# Mutating a nanobody against a cupin domain

The binder covered a surface of loops and neighbouring strands on a cupin type-2 domain-containing protein from an unclassified member of candidate division NC10. Hydrophobic side chains and glycine-rich backbone lay there among charged residues.

Target sequence: MIIHTSAIEGYEPPLPRKGILKYLVDPEKTGAKSFVMGFTSIEPGTGTVLAQHPEEEAYYLLRGRARAMVGGEVKEVGPGTVIFIPSNARHQIDSLGPEPLEFVWTTSPQPKRLAPKENWKKIPPA

Starting nanobody (VHH): DVQLVESGGGLVQPGGSLRLSCAASESISRIFFMAWYRQGPGEQRELVAVIYFGGTTLYADSVKGRFTISRDNAKNMVYLLMSNLRPEDTAVYYCNRGDDDPWGQGTQVTVSS

Structure prediction before any mutation:
Amino acid sequence: MIIHTSAIEGYEPPLPRKGILKYLVDPEKTGAKSFVMGFTSIEPGTGTVLAQHPEEEAYYLLRGRARAMVGGEVKEVGPGTVIFIPSNARHQIDSLGPEPLEFVWTTSPQPKRLAPKENWKKIPPA
Amino acid sequence: DVQLVESGGGLVQPGGSLRLSCAASESISRIFFMAWYRQGPGEQRELVAVIYFGGTTLYADSVKGRFTISRDNAKNMVYLLMSNLRPEDTAVYYCNRGDDDPWGQGTQVTVSS
Repeated sequence: MIIHTSAIEGYEPPLPRKGILKYLVDPEKTGAKSFVMGFTSIEPGTGTVLAQHPEEEAYYLLRGRARAMVGGEVKEVGPGTVIFIPSNARHQIDSLGPEPLEFVWTTSPQPKRLAPKENWKKIPPA
Repeated sequence: DVQLVESGGGLVQPGGSLRLSCAASESISRIFFMAWYRQGPGEQRELVAVIYFGGTTLYADSVKGRFTISRDNAKNMVYLLMSNLRPEDTAVYYCNRGDDDPWGQGTQVTVSS
């Protein structure tokens, strides 16, 4: 499948995060079996919940300034940054602004359940 | 790891006020955001208020204008000032950093005539 992300439906996660999440590569959309890839945009002044999971995760930052925590290490970072999140490492990321924070992420192996997007507001494709 | 302990709950009459406290075991300068949640009898836990590292605050519609979240980094404390309390505010209140953070015991708030 070769598709521009503007043609992919998005979701608005519930508070405390404000922004957009798009699943780019997942079992339902692409039939992928080994990993999930997504895109996330986070409004300035907000951030993710504290997370911890067995799946390894990595971010690649596309836009904006962030304050990231992985396993207790905290660092301010910007576009072009790679963040590796080892299995079960606690992690969070804040959007510092003034631009929204945008990044691509991937997890492997695939989680047994994706985030509970069924309760989230859908954003139709462009 | 940061440990969070809630306190300040109690029994209060409708229209009354309480201030809840969330004490952190370590410096909260490394905590990106803090949130208050509540769980009423037979209900699911719900988000009440959020304060982010930079001071931005967000509130559930049911508490806007009545509740105020604040943080004191020097004291490693986060507060929830609840004013004009109503019976529907009766719940156990928890402070937390997200769904994957361990939940504390919480602090009971009971609003009754």

Residues are numbered sequentially along each chain, not by an antibody scheme. All structures were predicted, and each mutation's effect was inferred from the modelled interface, not measured. Every round began from the incumbent, the best design up to that point.

## Round 1: F32Y and F33R

With F32Y and F33R in CDR1, the binder was predicted to fall far below the incumbent. F32 had rested on the target's strands around R67, M69 and Q92, and F33 on its P16, T48 and V49. The variant had no reliable pose. Added polarity may have spoiled this packing, though neither mutation was isolated.

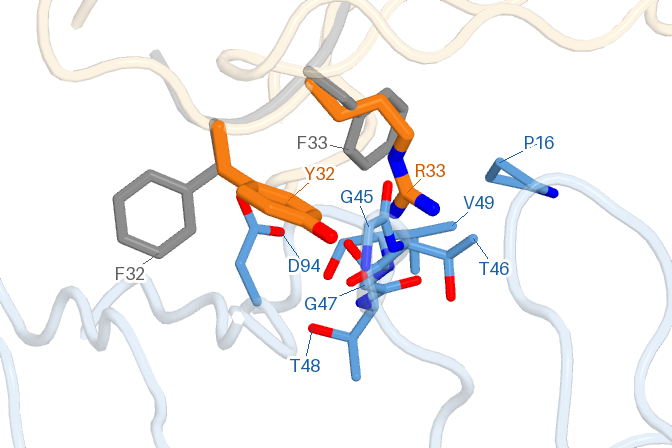
F32Y and F33R laid onto the earlier pose near target P16, V49 and D94, with old side chains gray, new ones orange and target residues blue. Here and below, any dashes link polar atoms that lie close in one sampled model; the text follows the consensus of the predictions, so the two can differ.

## Round 2: T56R

The T56R variant was expected to bind more avidly than the incumbent, and replaced it. In CDR2, threonine had only packed against target G45. Arginine formed a salt bridge with target E43, hydrogen-bonded to the P44 backbone and lay against T46. Its reach and charge apparently outweighed a lost backbone hydrogen bond between binder R97 and target L50.

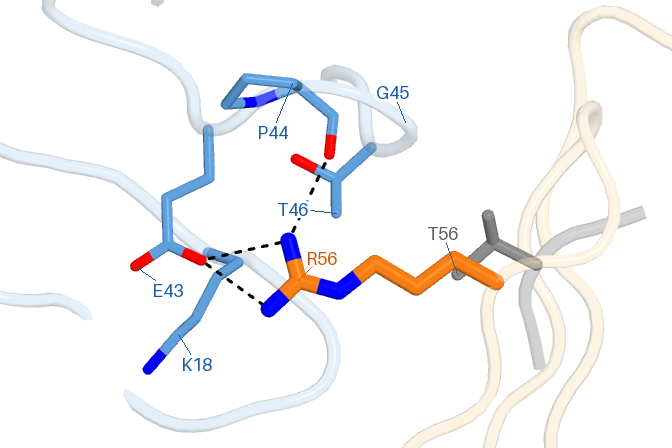
T56R beside target E43, P44, G45 and T46.

## Round 3: I31V

I31V in CDR1 favored binding in the prediction and was kept. Isoleucine had made no steady contact, while valine grazed target R67, M69, Q92 and D94. Binder R97 also regained its backbone bond to target L50. The smaller side chain may have let the binder settle better.

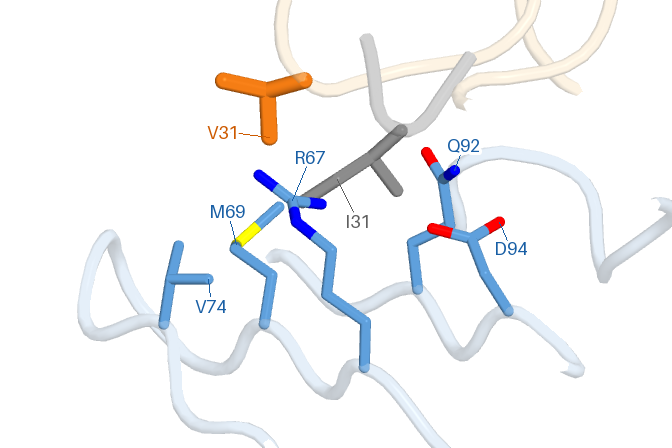
I31V with target R67, M69, Q92 and D94.

## Round 4: V31I and Y52W

Carrying V31I and Y52W, the binder was computed to underperform the incumbent by a wide margin. In CDR2, Y52 had hydrogen-bonded to the target's P16 backbone and packed on G45 and T46. Tryptophan lost that bond and lay against K18 and T46, while binder R97 left target L50. Because V31I undid the previous gain, the larger ring could not be blamed alone.

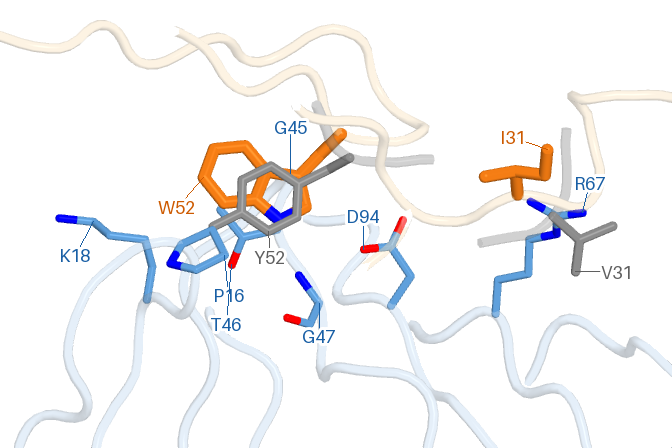
Y52W and V31I among target P16, K18, T46 and R67.

## Round 5: Y52F and G54R

The Y52F, G54R variant was predicted to bind more tightly and became the incumbent. F52 gave up the hydroxyl's hydrogen bond but covered target P16, G45, T46 and G47, where glycines leave room for a flat ring. Binder G54 had made no steady contact; arginine packed on target L96 and hydrogen-bonded to its backbone, despite the like charge of target R65 nearby. Either mutation could have supplied the gain.

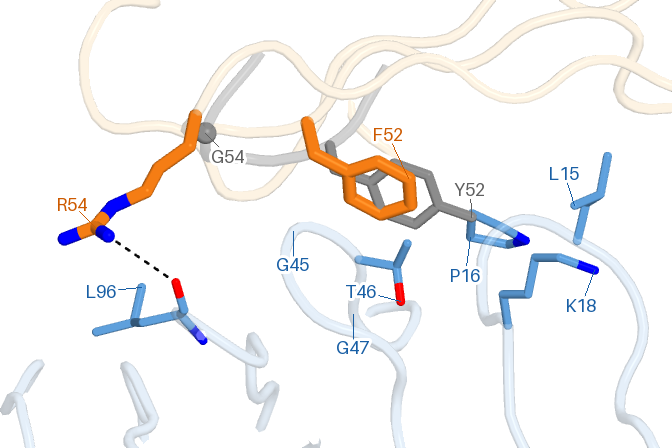
Y52F and G54R with target P16, G45, T46, G47 and L96.

## Round 6: F53D

F53D in CDR2 disfavored modelled binding and was dropped. The ring had packed against target R67. Aspartate formed a salt bridge with that arginine but also approached the target's acidic D94, and binder R30 and V31 lost their backbone hydrogen bonds to R67. The new ion pair seemed a poor trade for aromatic packing.

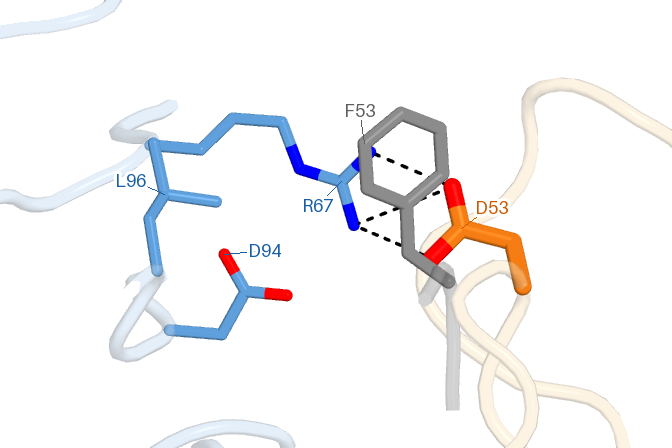
F53D beside target R67, D94 and L96.

## Round 7: V50R and Y59H

With V50R and Y59H in CDR2, predicted performance fell far short of the incumbent's. V50 had packed on target P16, whereas Y59 only brushed L15. No dependable pose emerged. A long, charged side chain at the small hydrophobic contact was the likelier cause, but was not tested alone.

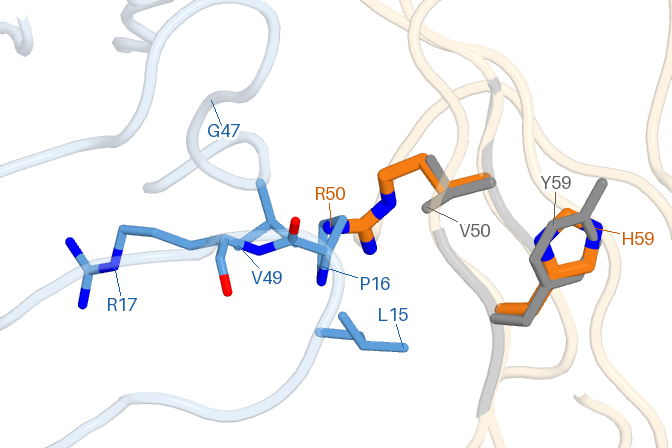
V50R and Y59H laid onto the earlier pose near target L15, P16 and R17.

## Round 8: R30I and G98D

The R30I, G98D variant was expected to bind far less avidly than the incumbent. R30 in CDR1 had made a backbone hydrogen bond to target R67, and G98 in CDR3 had paired with the backbone of target L50. The variant could not be placed with confidence, so the contacts did not reveal which mutation mattered.

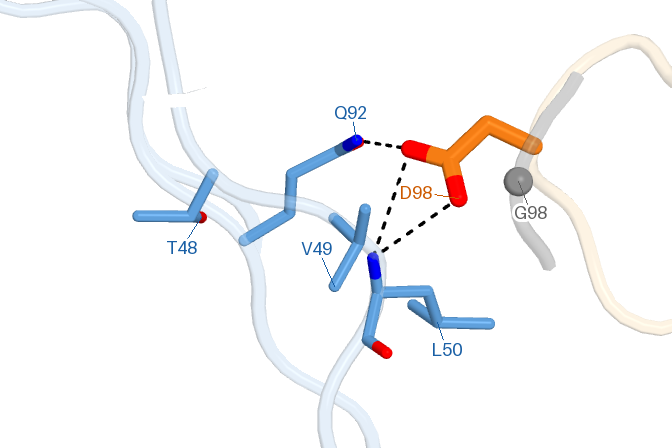
G98D with target T48, V49, L50 and Q92.

## Round 9: F32W, R56S, L58I and Y59N

Together, F32W, R56S, L58I and Y59N strongly disfavored predicted binding. The pose became uncertain. Serine could not replace the salt bridge from R56 to target E43, and the set also altered F32 on the strands and L58 against target L15 and K18. Several contacts were probably disturbed at once.

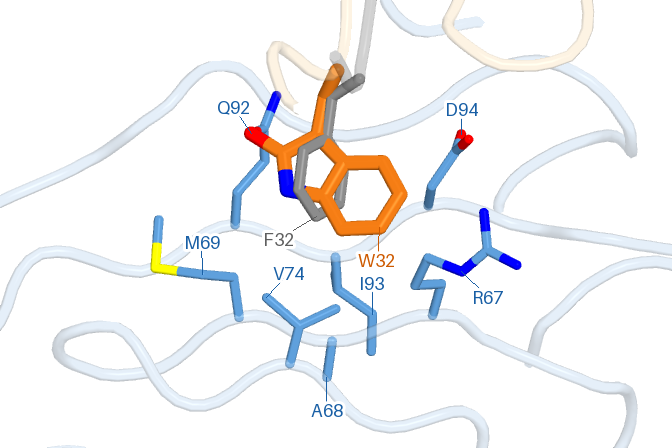
F32W with target R67, M69, Q92, I93 and D94.

## Round 10: G98F

With G98F in CDR3, the binder was predicted to underperform the incumbent. Phenylalanine packed on target V49, but the backbone hydrogen bond that glycine had made with target L50 disappeared. In this version of the loop, the ring seemed to cost more than it added.

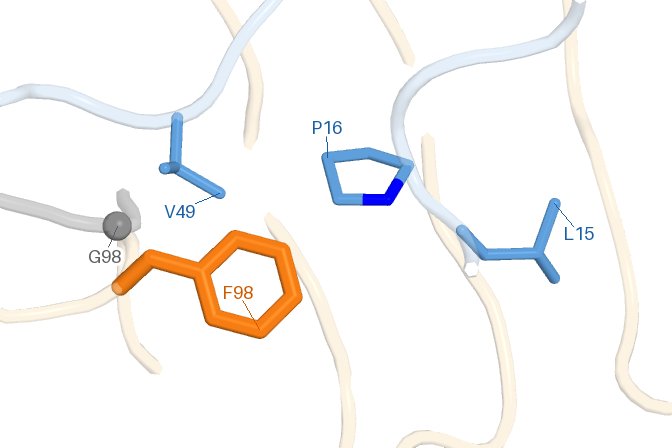
G98F near target L15, P16 and V49.

## Round 11: F32W

The F32W variant was computed to bind much less avidly than the incumbent. Tryptophan kept the packing on target R67, M69, Q92, I93 and D94 and added A68, but binder V31 lost its backbone bond to R67. The larger ring may have pushed CDR1 out of position. Touching more residues did not mean a better fit.

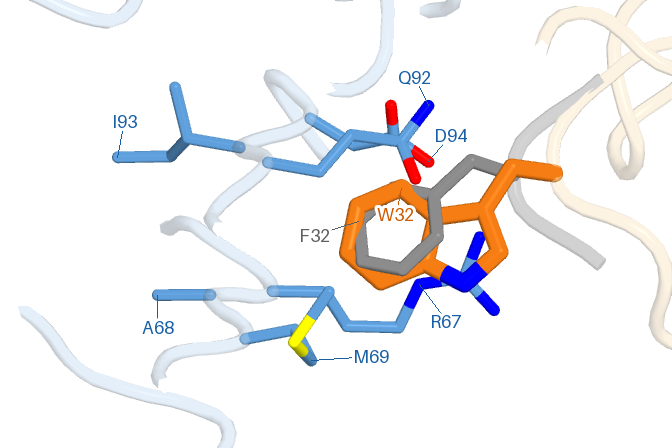
F32W against target R67, A68, M69, Q92, I93 and D94.

## Round 12: R54Y and R56L

R54Y with R56L weighed heavily against binding in the prediction. No trustworthy pose remained. The two CDR2 arginines had bonded to target E43 and the backbones of P44 and L96, and losing these polar anchors together plausibly explained the result.

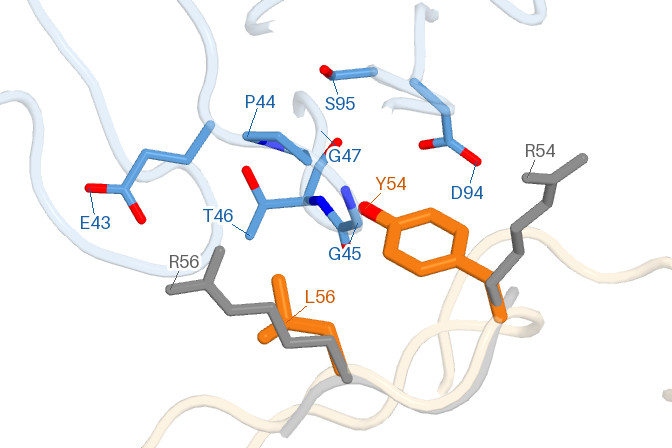
R56L and R54Y laid onto the earlier pose near target E43, P44, T46 and D94.

## Round 13: F53Y and Y59F

With F53Y and Y59F, the binder was predicted to perform like the incumbent, which stayed in place. Y53 kept the packing on target R67 and extended it to L96, while position 59 still only grazed target L15. Both swaps preserved a ring, which may explain the tolerance.

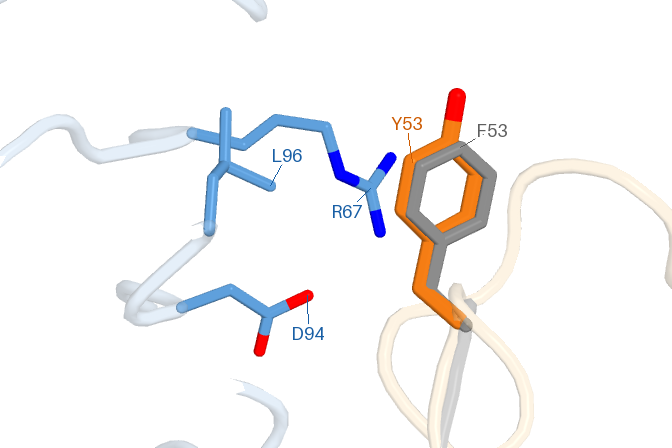
F53Y with target R67, D94 and L96.

## Round 14: V31T, F32L, R54P and D99N

The V31T, F32L, R54P, D99N variant was expected to bind far more weakly than the incumbent. It had no convincing pose. It removed the F32 ring from the target's strands, the R54 side chain from target L96, and the charge behind the salt bridge from D99 to target R90. The separate costs remained unknown.

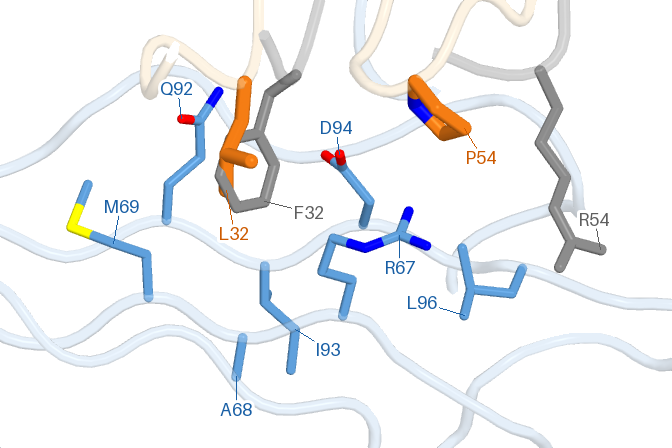
F32L and R54P near target R67, M69, Q92, D94 and L96.

## Round 15: F53Y, G98F, D99G and D100G

F53Y, G98F, D99G and D100G together favored predicted binding, and all were carried forward. Y53 again reached target R67 and L96. Unlike in round 10, F98 kept the backbone bond to target L50 and packed on that leucine. The glycines gave up both aspartates' salt bridges to target R90, with G99 just brushing V49 and G100 making no steady contact. A more flexible CDR3 may have let the ring settle, although the four mutations shared the credit.

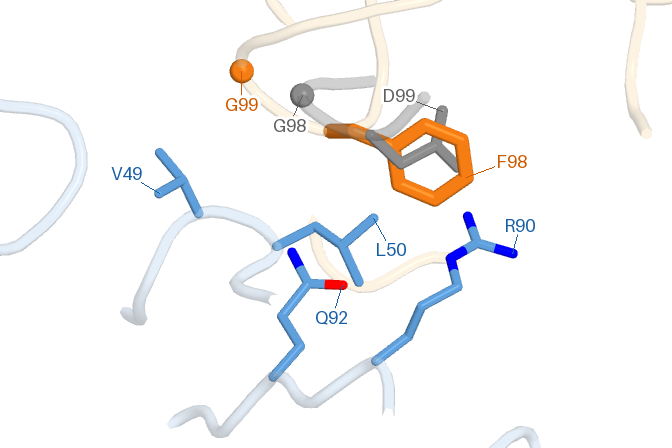
G98F and D99G with target V49, L50, R90 and Q92.

## Round 16: Y53S and F98R

With Y53S and F98R, the binder was computed to underperform the incumbent. Serine hydrogen-bonded to target R67 but lost the ring's packing on R67 and L96. R98 retained the contacts with target L50 while bringing positive charge close to target R90. Lost packing, repulsion or both could have been responsible.

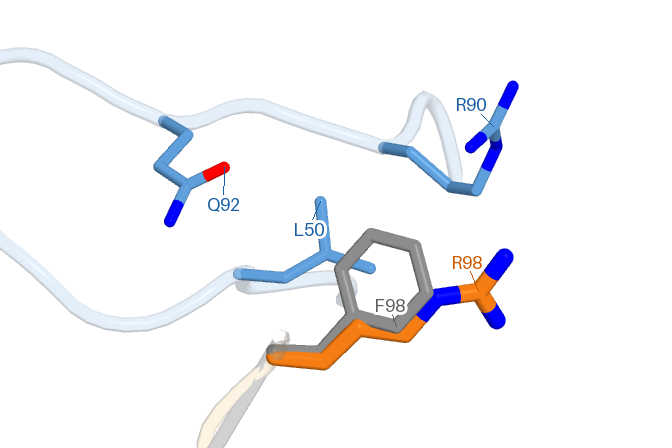
F98R beside target L50, R90 and Q92.

## Round 17: F32T, F52L, R54Y and L58Q

The F32T, F52L, R54Y, L58Q variant was predicted to bind much less avidly than the incumbent. Its placement was unreliable. Rings were removed from both the target's strands and its P16 and G45–G47 patch, and the residues meeting target L96, L15 and K18 also changed, so no single cause stood out.

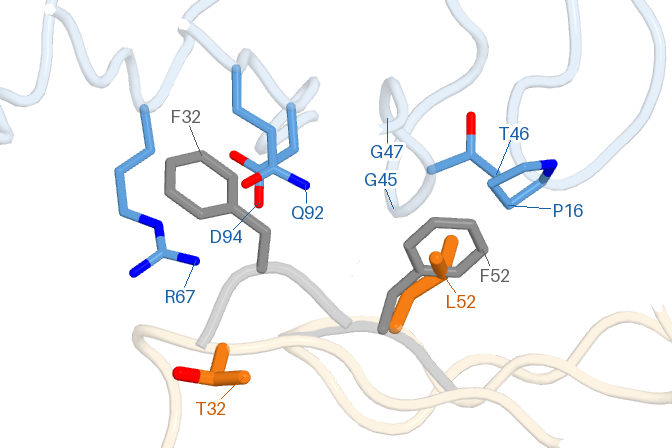
F32T and F52L laid onto the earlier pose near target P16, T46, R67 and Q92.

## Round 18: F52S

F52S strongly disfavored modelled binding. Phenylalanine had spanned target P16, G45, T46 and G47, and with serine no pose could be trusted. A small polar side chain presumably left too much of that patch uncovered.

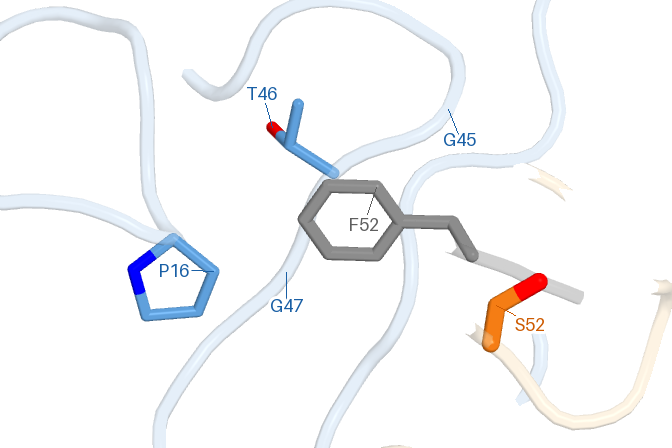
F52S with target P16, G45, T46 and G47.

## Round 19: R54W

With R54W, the binder was predicted to fall far behind the incumbent. R54 had packed on target L96, and the variant lacked a reliable pose. Since glycine had earlier been tolerated here, the rigid bulk of tryptophan seemed a likelier problem than the missing charge.

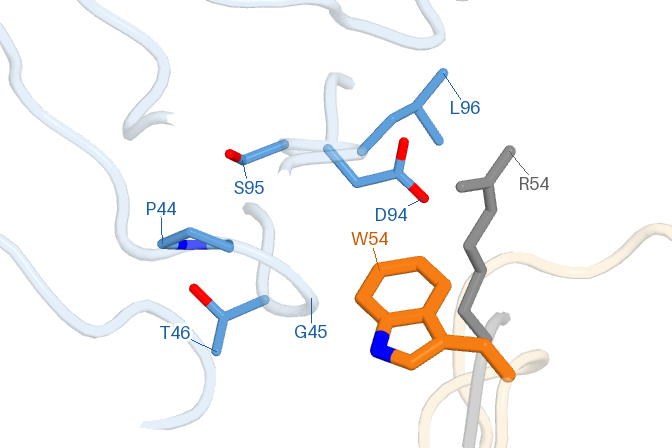
R54W laid onto the earlier pose near target P44, D94, S95 and L96.

## The final design

The best design came from round 15 and carried I31V, Y52F, F53Y, G54R, T56R, G98F, D99G and D100G. It was predicted to bind far better than the starting nanobody, with a confidently modelled interface.

Final sequence: DVQLVESGGGLVQPGGSLRLSCAASESISRVFFMAWYRQGPGEQRELVAVIFYRGRTLYADSVKGRFTISRDNAKNMVYLLMSNLRPEDTAVYYCNRFGGDPWGQGTQVTVSS

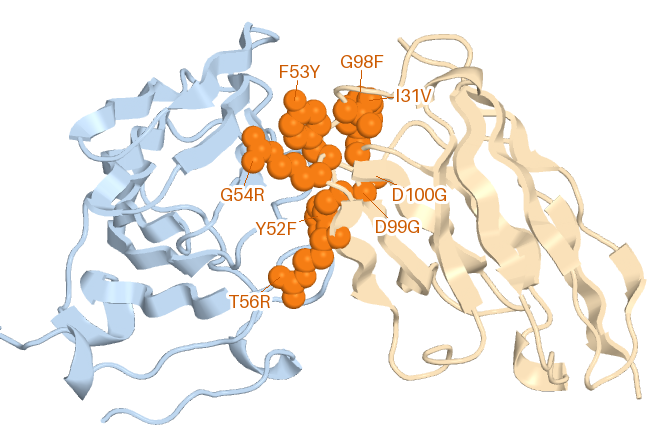
The final complex, with the target pale blue, the binder pale orange and side chains that differ from the start as orange spheres.

## What this target wants from a binder

The predictions favored aromatic packing across several patches: binder F32 on the target's R67, M69 and Q92–D94 strands, F52 over its P16 and G45–G47, and phenylalanine or tyrosine at binder position 53 against target R67. Valine was preferred to isoleucine at position 31. Binder F33, L47, V50 and L58 completed the hydrophobic cover around target L15, P16 and V49, though none was varied alone.

The clearest charged gain was binder R56 reaching target E43, while R54 lay along target L96 in the best design. In CDR3, F98 was favored against target L50 only in the combination that included G99 and G100, where its backbone bond survived. The salt bridges from those two positions to target R90 were dispensable in that setting.

The predictions argued against tryptophan at binder positions 32 and 54, serine at 52 and aspartate at 53. Less certainly, they also disfavored arginine at 33, 50 and 98, which was tried only alongside other mutations.